# A minibinder on the helical face of a bacterial deaminase

The starting design is a 93-residue minibinder that lays two helices against a mostly helical patch of a bacterial reactive intermediate/imine deaminase. Nothing here has been made or assayed; structures and binding effects alike are predictions.

Target: MSKKIISTDKAPQAVGPYSQAVVLEKLNLIFVSGQIALTPGSKELIRGGIVEETKQVLENLKNILEEAGSALEKVVKTTVFLRSMDDFGLMNETYNQYFKSNFPARSTVQVPALPKGARVEIEAIAYRE

Starting binder: DELEETLKRLEASLAMTQGSRVRARLRQIGEAEVLVEMRAPDEKAERLIENMIAFLRFVLNPKGEVEVKVRVRRRGGYTYVVIHARRLDASDQ

The two are predicted to dock like this:
Amino acid sequence: MSKKIISTDKAPQAVGPYSQAVVLEKLNLIFVSGQIALTPGSKELIRGGIVEETKQVLENLKNILEEAGSALEKVVKTTVFLRSMDDFGLMNETYNQYFKSNFPARSTVQVPALPKGARVEIEAIAYRE
Amino acid sequence: DELEETLKRLEASLAMTQGSRVRARLRQIGEAEVLVEMRAPDEKAERLIENMIAFLRFVLNPKGEVEVKVRVRRRGGYTYVVIHARRLDASDQ
Repeated sequence: MSKKIISTDKAPQAVGPYSQAVVLEKLNLIFVSGQIALTPGSKELIRGGIVEETKQVLENLKNILEEAGSALEKVVKTTVFLRSMDDFGLMNETYNQYFKSNFPARSTVQVPALPKGARVEIEAIAYRE
Repeated sequence: DELEETLKRLEASLAMTQGSRVRARLRQIGEAEVLVEMRAPDEKAERLIENMIAFLRFVLNPKGEVEVKVRVRRRGGYTYVVIHARRLDASDQ
């Protein structure tokens, strides 16, 4: 079983001992690192609240998946980490603008902290053809 | 009708996750026009208003302009909010 490292300038760079995504080539399965709302080339969270952060997180996931030969429509699992469950409704409806049908399996949990004080982090597992 | 369903789900989710101290009614009053009436504790109100406006801008016109009018009244530790959001086309600018 070989793994391929995914890297793209269209999403925030990995600045530690992790990859943006890893592909298990024989299975065509893709594991995408949890994304927070950084823009490509920036070390700072975007300004705004849960809606802006969720949008940026999902754009980052989309760009990484496209680099891996996949798409948001091929995501099979997401895990959503929230700083506060008060944000669940607006996160959920923002998420639903990106995942319209055939939804991924999903867990959503509240955590005490996220990197850089982020309000949301989302990781994903997807397939490719 | 897709917008109407989105607003109904959001209304239900806010009621479920924010507790009884937050009340919200979200109504579609035109093809791309929404009226939101909310009551929230003062300590939650500013963030909830900002997040709601960001959401309405996104769903009503993600690449263009949305006119947003907000009225706020504070009473008894609660903030009462009316948000009126309407998509603008190029001729409105």

On binder helix 1, E2 and R9 form salt bridges with target K100 and E93, while L10 rests against target G89, L90 and E93. On helix 2, K44 pairs with target D86, N51 meets target I50 and L90, and F55 covers target L90 and E93. Binder F58 lies among target K55, T94, Q97 and Y98. All mutations are in the binder, and each step builds on the current lead, initially this design.

## The aromatic face of helix 2 and its surroundings

Step 1. Introduced into the binder, Q18Y/A54R/F55L/F58I gives a predicted affinity that is severely compromised. No reliable pose emerges. Helix 2 loses both interface rings, and arginine may crowd target V51 where alanine fits, but these effects cannot be separated.

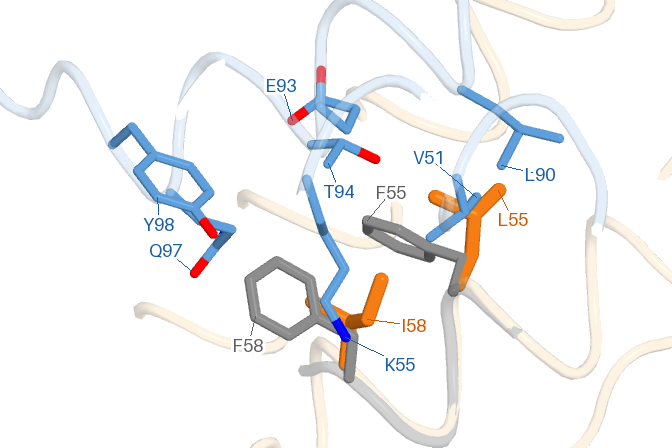
F58I and F55L overlaid on the earlier pose near target L90, E93 and Y98, with old side chains gray, new ones orange and target residues blue. These views use one predicted model apiece and draw its polar contacts as dashes; a bond that most other predictions lack is treated as absent in the text.

Step 2. The computed verdict on K44Y/N51I/F58E/V59H is greatly reduced binding. The binder's placement becomes uncertain. Tyrosine cannot keep the salt bridge to target D86, and glutamate puts a charge where F58 supplies nonpolar packing; either could be costly.

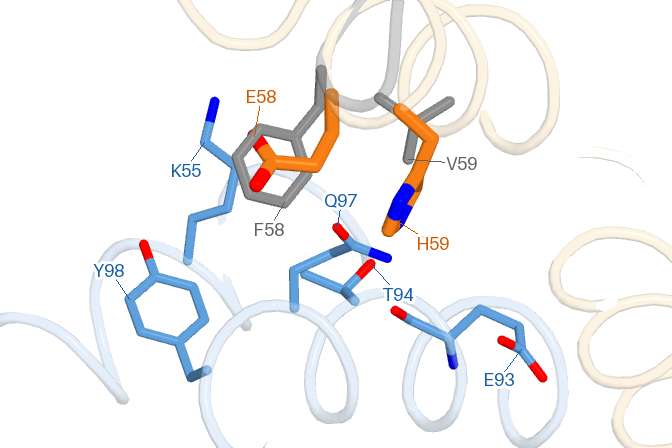
F58E and V59H overlaid on the earlier pose near target K55, Q97 and Y98.

Step 3. Predicted binding after Q18F/A54S is about the same. F18 stays against target D86 but loses glutamine's hydrogen bond to its backbone. S54 still touches target V51 and adds a hydrogen bond to target E52, while binder S13 gains bonds to target N92 and E93. Binder R9 and L10 lose some packing, perhaps cancelling the gains. Neither mutation is kept.

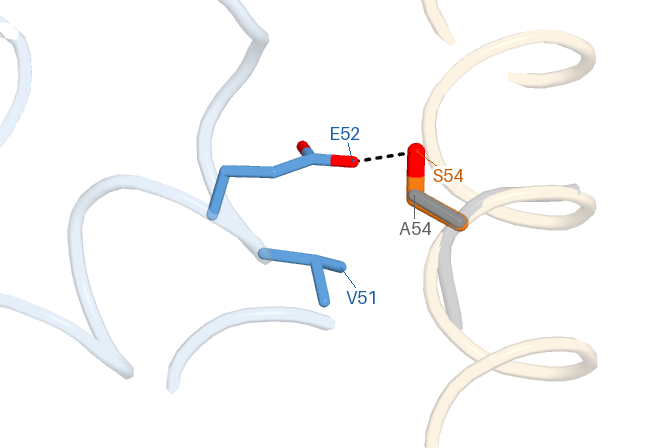
A54S beside target V51 and E52.

Step 4. In the R9K/S13L/L48E/F58Y variant, the modelled interaction with the target is sharply weakened. Without a dependable pose, the cause is speculative: L13 adds bulk near target F88 and G89, and E48 brings a charge toward nonpolar target L90.

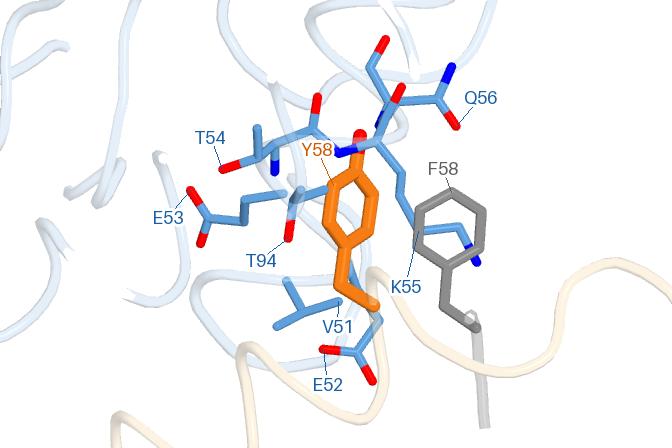
F58Y overlaid on the earlier pose near target V51, K55 and T94.

## Around target E93

Step 5. The R9K/E46R mutant is expected to bind less avidly than the current lead. K9 still leans on target E93 but trades arginine's salt bridge for a hydrogen bond to target N96, possibly a poor exchange. Binder position 46 has no stable contact before or after, though an indirect effect remains possible.

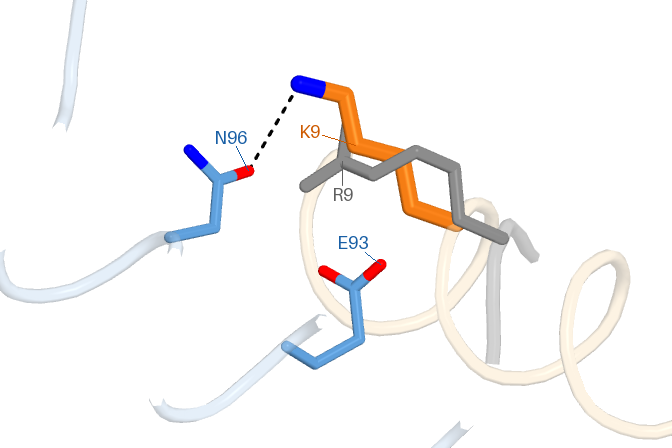
R9K beside target E93 and N96.

Step 6. Introduced together, R9K/Q18F gives an improved predicted affinity. K9 only grazes target E93 and N96, and F18 rests on target D86. Binder S13 settles against target G89 and hydrogen-bonds to target N92 and E93. The same gains appear in step 3, suggesting that F18 helps seat helix 1, although neither mutation is tested alone. This variant becomes the current lead.

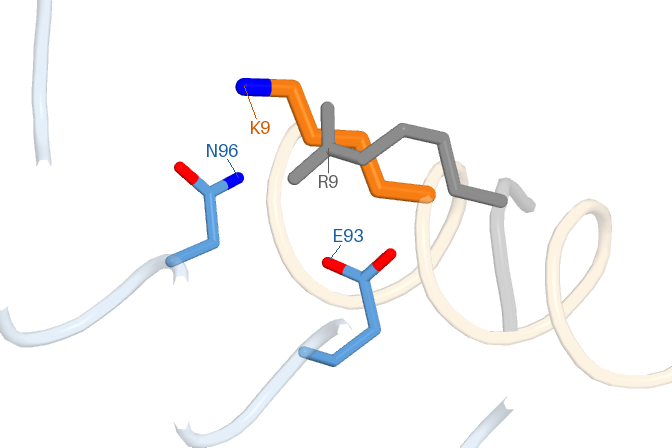
R9K with target E93 and N96.

Step 7. The verdict on L10A/F55L is a steep fall in predicted binding. No convincing pose remains. Both original side chains cover target L90 and E93, one from each binder helix, so shrinking them together probably hollows out the center of the interface.

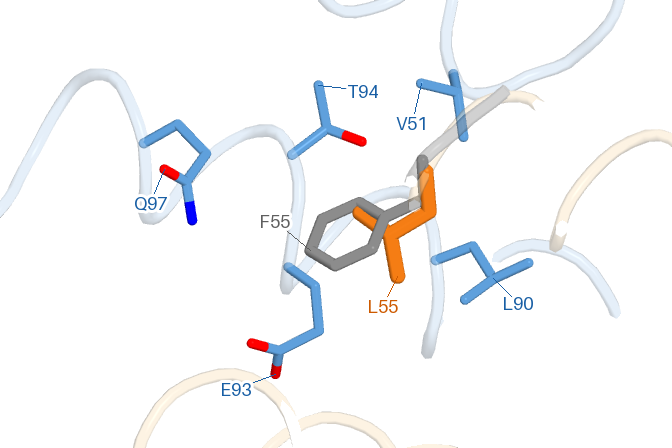
F55L near target L90, E93 and T94.

## Helix 2 against target V51

Step 8. Predicted binding after D1N/M16A/A54S/F58L is stronger. S54 adds a hydrogen bond to target E52. L58 keeps contact with target K55 but leaves target T94, Q97 and Y98 for V51, a natural partner for an aliphatic side chain. A16 gives up methionine's contact with target F88, and binder position 1 makes no stable contact either way. Credit cannot be divided, and all four mutations join the current lead.

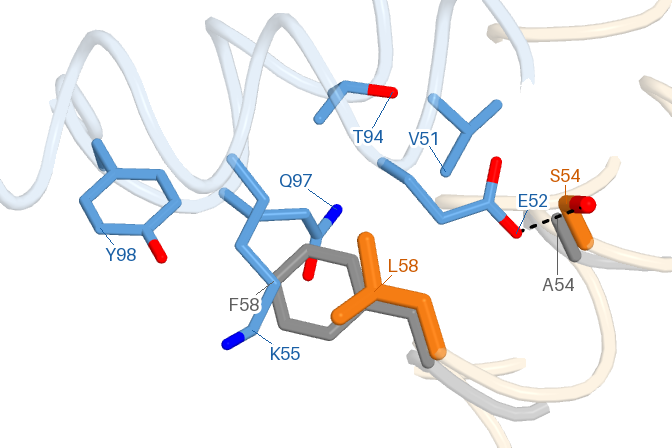
F58L and A54S near target V51, E52 and K55.

Step 9. In the F18Y/N51D/F55M/L58M variant, the computed interaction is greatly weakened. D51 bonds to the backbone of target I50 but sits close to target D87, where like charges probably repel. M55 loses the ring's contact with target L90, and M58 shifts from target V51 and K55 to T94 and Q97. A hydrogen bond from Y18 to the backbone of target D86 evidently does not compensate.

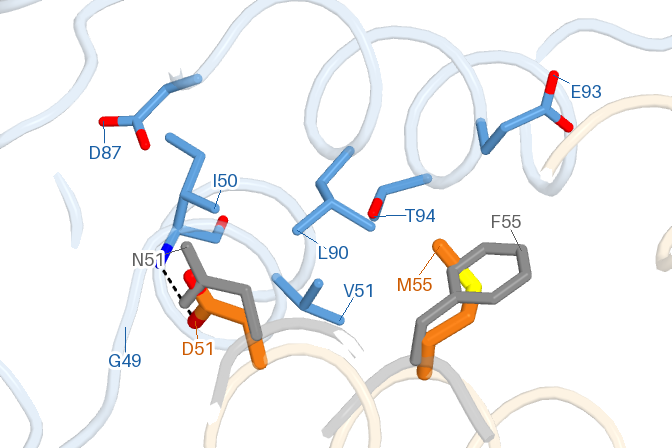
N51D and F55M near target I50, D87 and L90.

## The end of helix 1 and target D86

Step 10. The S13R/F18K/L58I/V59A mutant is predicted to bind far less avidly than the current lead. Its pose is unresolved. Arginine may be too long for the space where S13 bonds to target N92 and E93, and A59 offers target Q97 less surface than valine does.

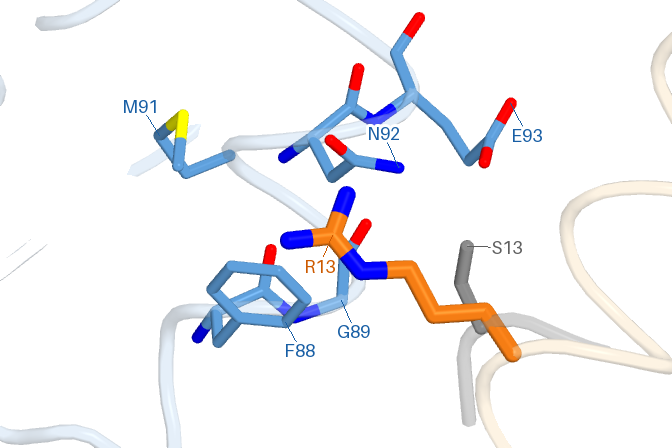
S13R overlaid on the earlier pose near target G89, N92 and E93.

Step 11. Introducing T17W/R47Y/N51I/L58S severely compromises predicted affinity. There is no trustworthy pose to inspect. In the current lead, T17 hydrogen-bonds to the backbone of target G89, and R47 forms a salt bridge with target D87. Tryptophan probably cannot fit so closely, and tyrosine lacks the charge.

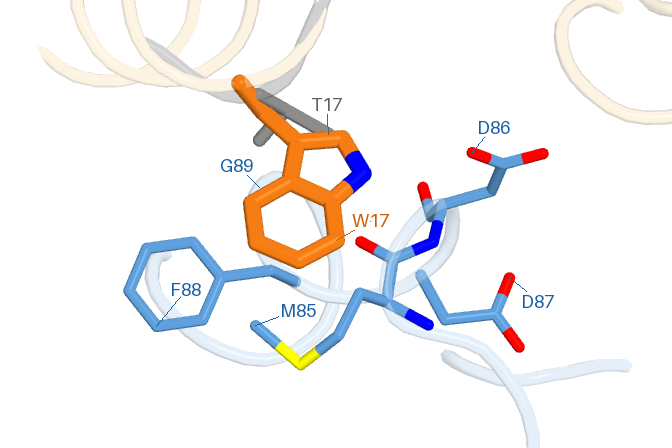
T17W overlaid on the earlier pose near target D86, F88 and G89.

Step 12. The modelled verdict on F18H/V59Y is much reduced binding. The binder finds no clear placement. Histidine offers target D86 a smaller, more polar ring, while tyrosine may be too bulky for valine's place against target Q97.

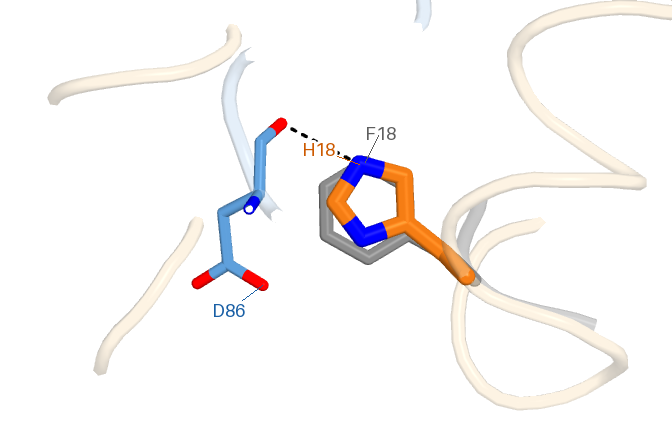
F18H beside target D86.

Step 13. Binding after F18K/F55T is predicted to be far weaker. No pose is well defined. Lysine might seem suited to acidic target D86, but the variant loses both the ring there and the one over target L90 and E93, plausibly too much packing to replace.

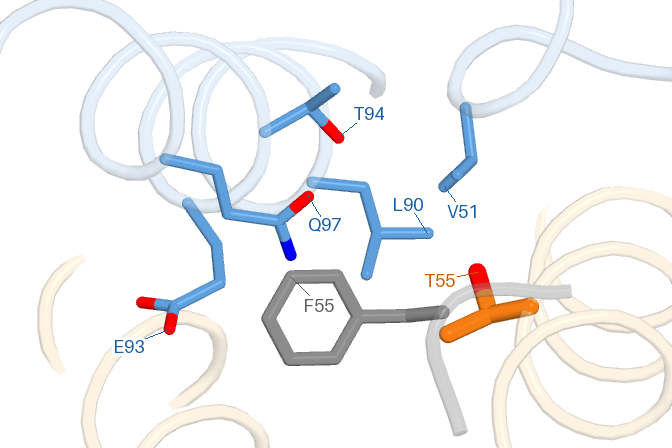
F55T near target L90, E93 and T94.

## The charged rim at target D87 and the adjoining helix

Step 14. In the G19S/E37N/R47S/V68I variant, the predicted interaction is sharply weakened. Of the replaced residues, only R47 steadily contacts the target. Serine removes its salt bridge with target D87, which seems to outweigh any relief from the like charge of target R119. Binder S13 and T17 also lose hydrogen bonds to target N92 and G89. The other mutations could act through the binder's fold.

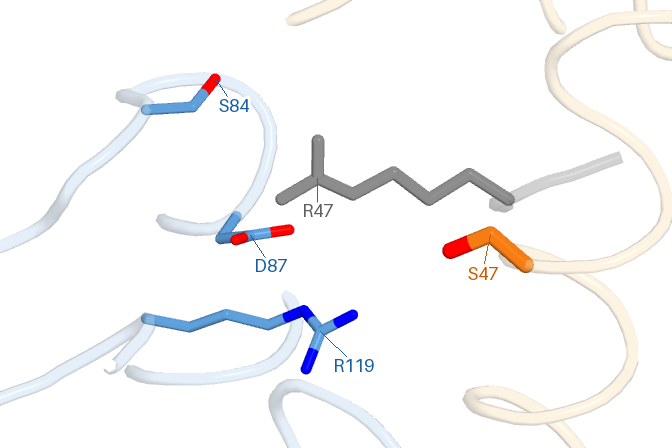
R47S near target S84, D87 and R119.

Step 15. The K9R/T17I/K44Y/R47H mutant is expected to bind much less avidly than the current lead. Its position on the target is uncertain. Acidic target D86 and D87 lose their positively charged partners, and isoleucine lacks threonine's hydroxyl; both changes are plausible causes.

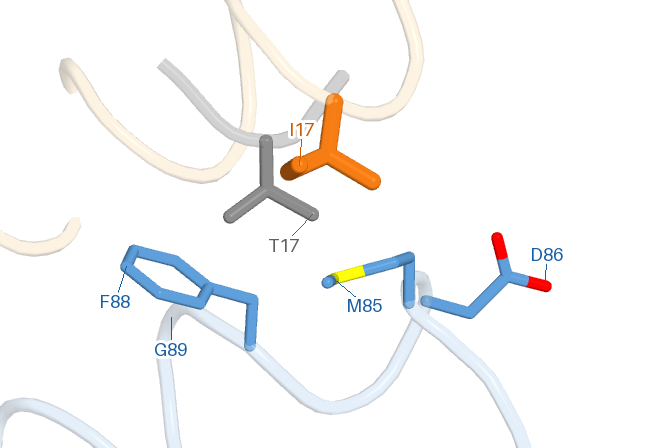
T17I overlaid on the earlier pose near target D86, F88 and G89.

Step 16. Introduced into the binder, K9R/S13R/F18Y/L58F gives a far lower computed affinity. R9 recovers its salt bridge with target E93, and F58 its packing against target T94, Q97 and Y98. However, R13 lies against target F88 and G89 without serine's hydrogen bonds, and binder T17 loses its bond to the backbone of target G89. The long arginine may be unseating helix 1.

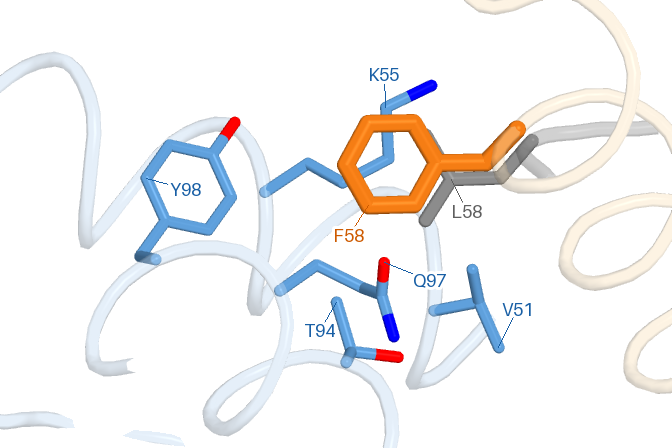
L58F among target V51, K55, T94, Q97 and Y98.

Step 17. The verdict on T6S/R47N is reduced predicted binding. S6 gains a hydrogen bond to target Q97, but N47 only brushes target D87. Binder N51 gains bonds to the target backbone, while binder S13 loses its bond to target N92, and binder F55 and L58 shed some packing. As in step 14, the missing salt bridge is a likely contributor.

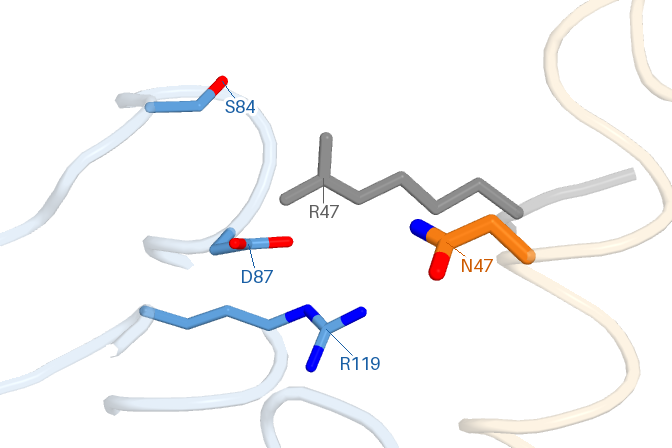
R47N near target S84, D87 and R119.

## The whole interface

The best design is the lead from step 8, carrying D1N/R9K/M16A/Q18F/A54S/F58L. It is predicted to bind far better than the starting design, and its interface is modelled with confidence.

Final binder: NELEETLKKLEASLAATFGSRVRARLRQIGEAEVLVEMRAPDEKAERLIENMISFLRLVLNPKGEVEVKVRVRRRGGYTYVVIHARRLDASDQ

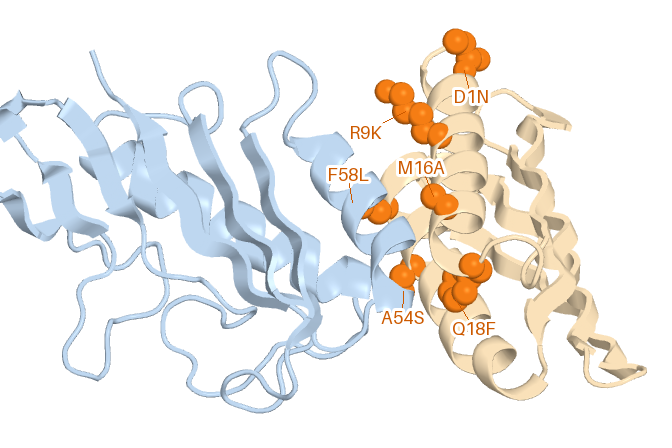
The final complex, with the target pale blue, the binder pale orange and side chains that differ from the start as orange spheres.

Because every step changes several residues, preferences at single positions are inferences. The predictions favor a nonpolar center, with binder L10 and F55 over target L90 and E93, L58 against target V51 and K55, and a compact V59 beside target Q97. Where the chains approach closely, they favor small polar side chains: binder S13 bonding to target N92 and E93, T17 to the backbone of target G89, and S54 to target E52.

At the acidic rim formed by target D86 and D87, the favored binder offers positive K44 and R47, a phenylalanine at 18 and a neutral amide at 51. At the opposite edge, binder E2 pairs with target K100. The predictions disfavor combinations that shrink binder positions 10 or 55, crowd 13 or 17, put an acid at 51, or strip the positive charge from 44 or 47.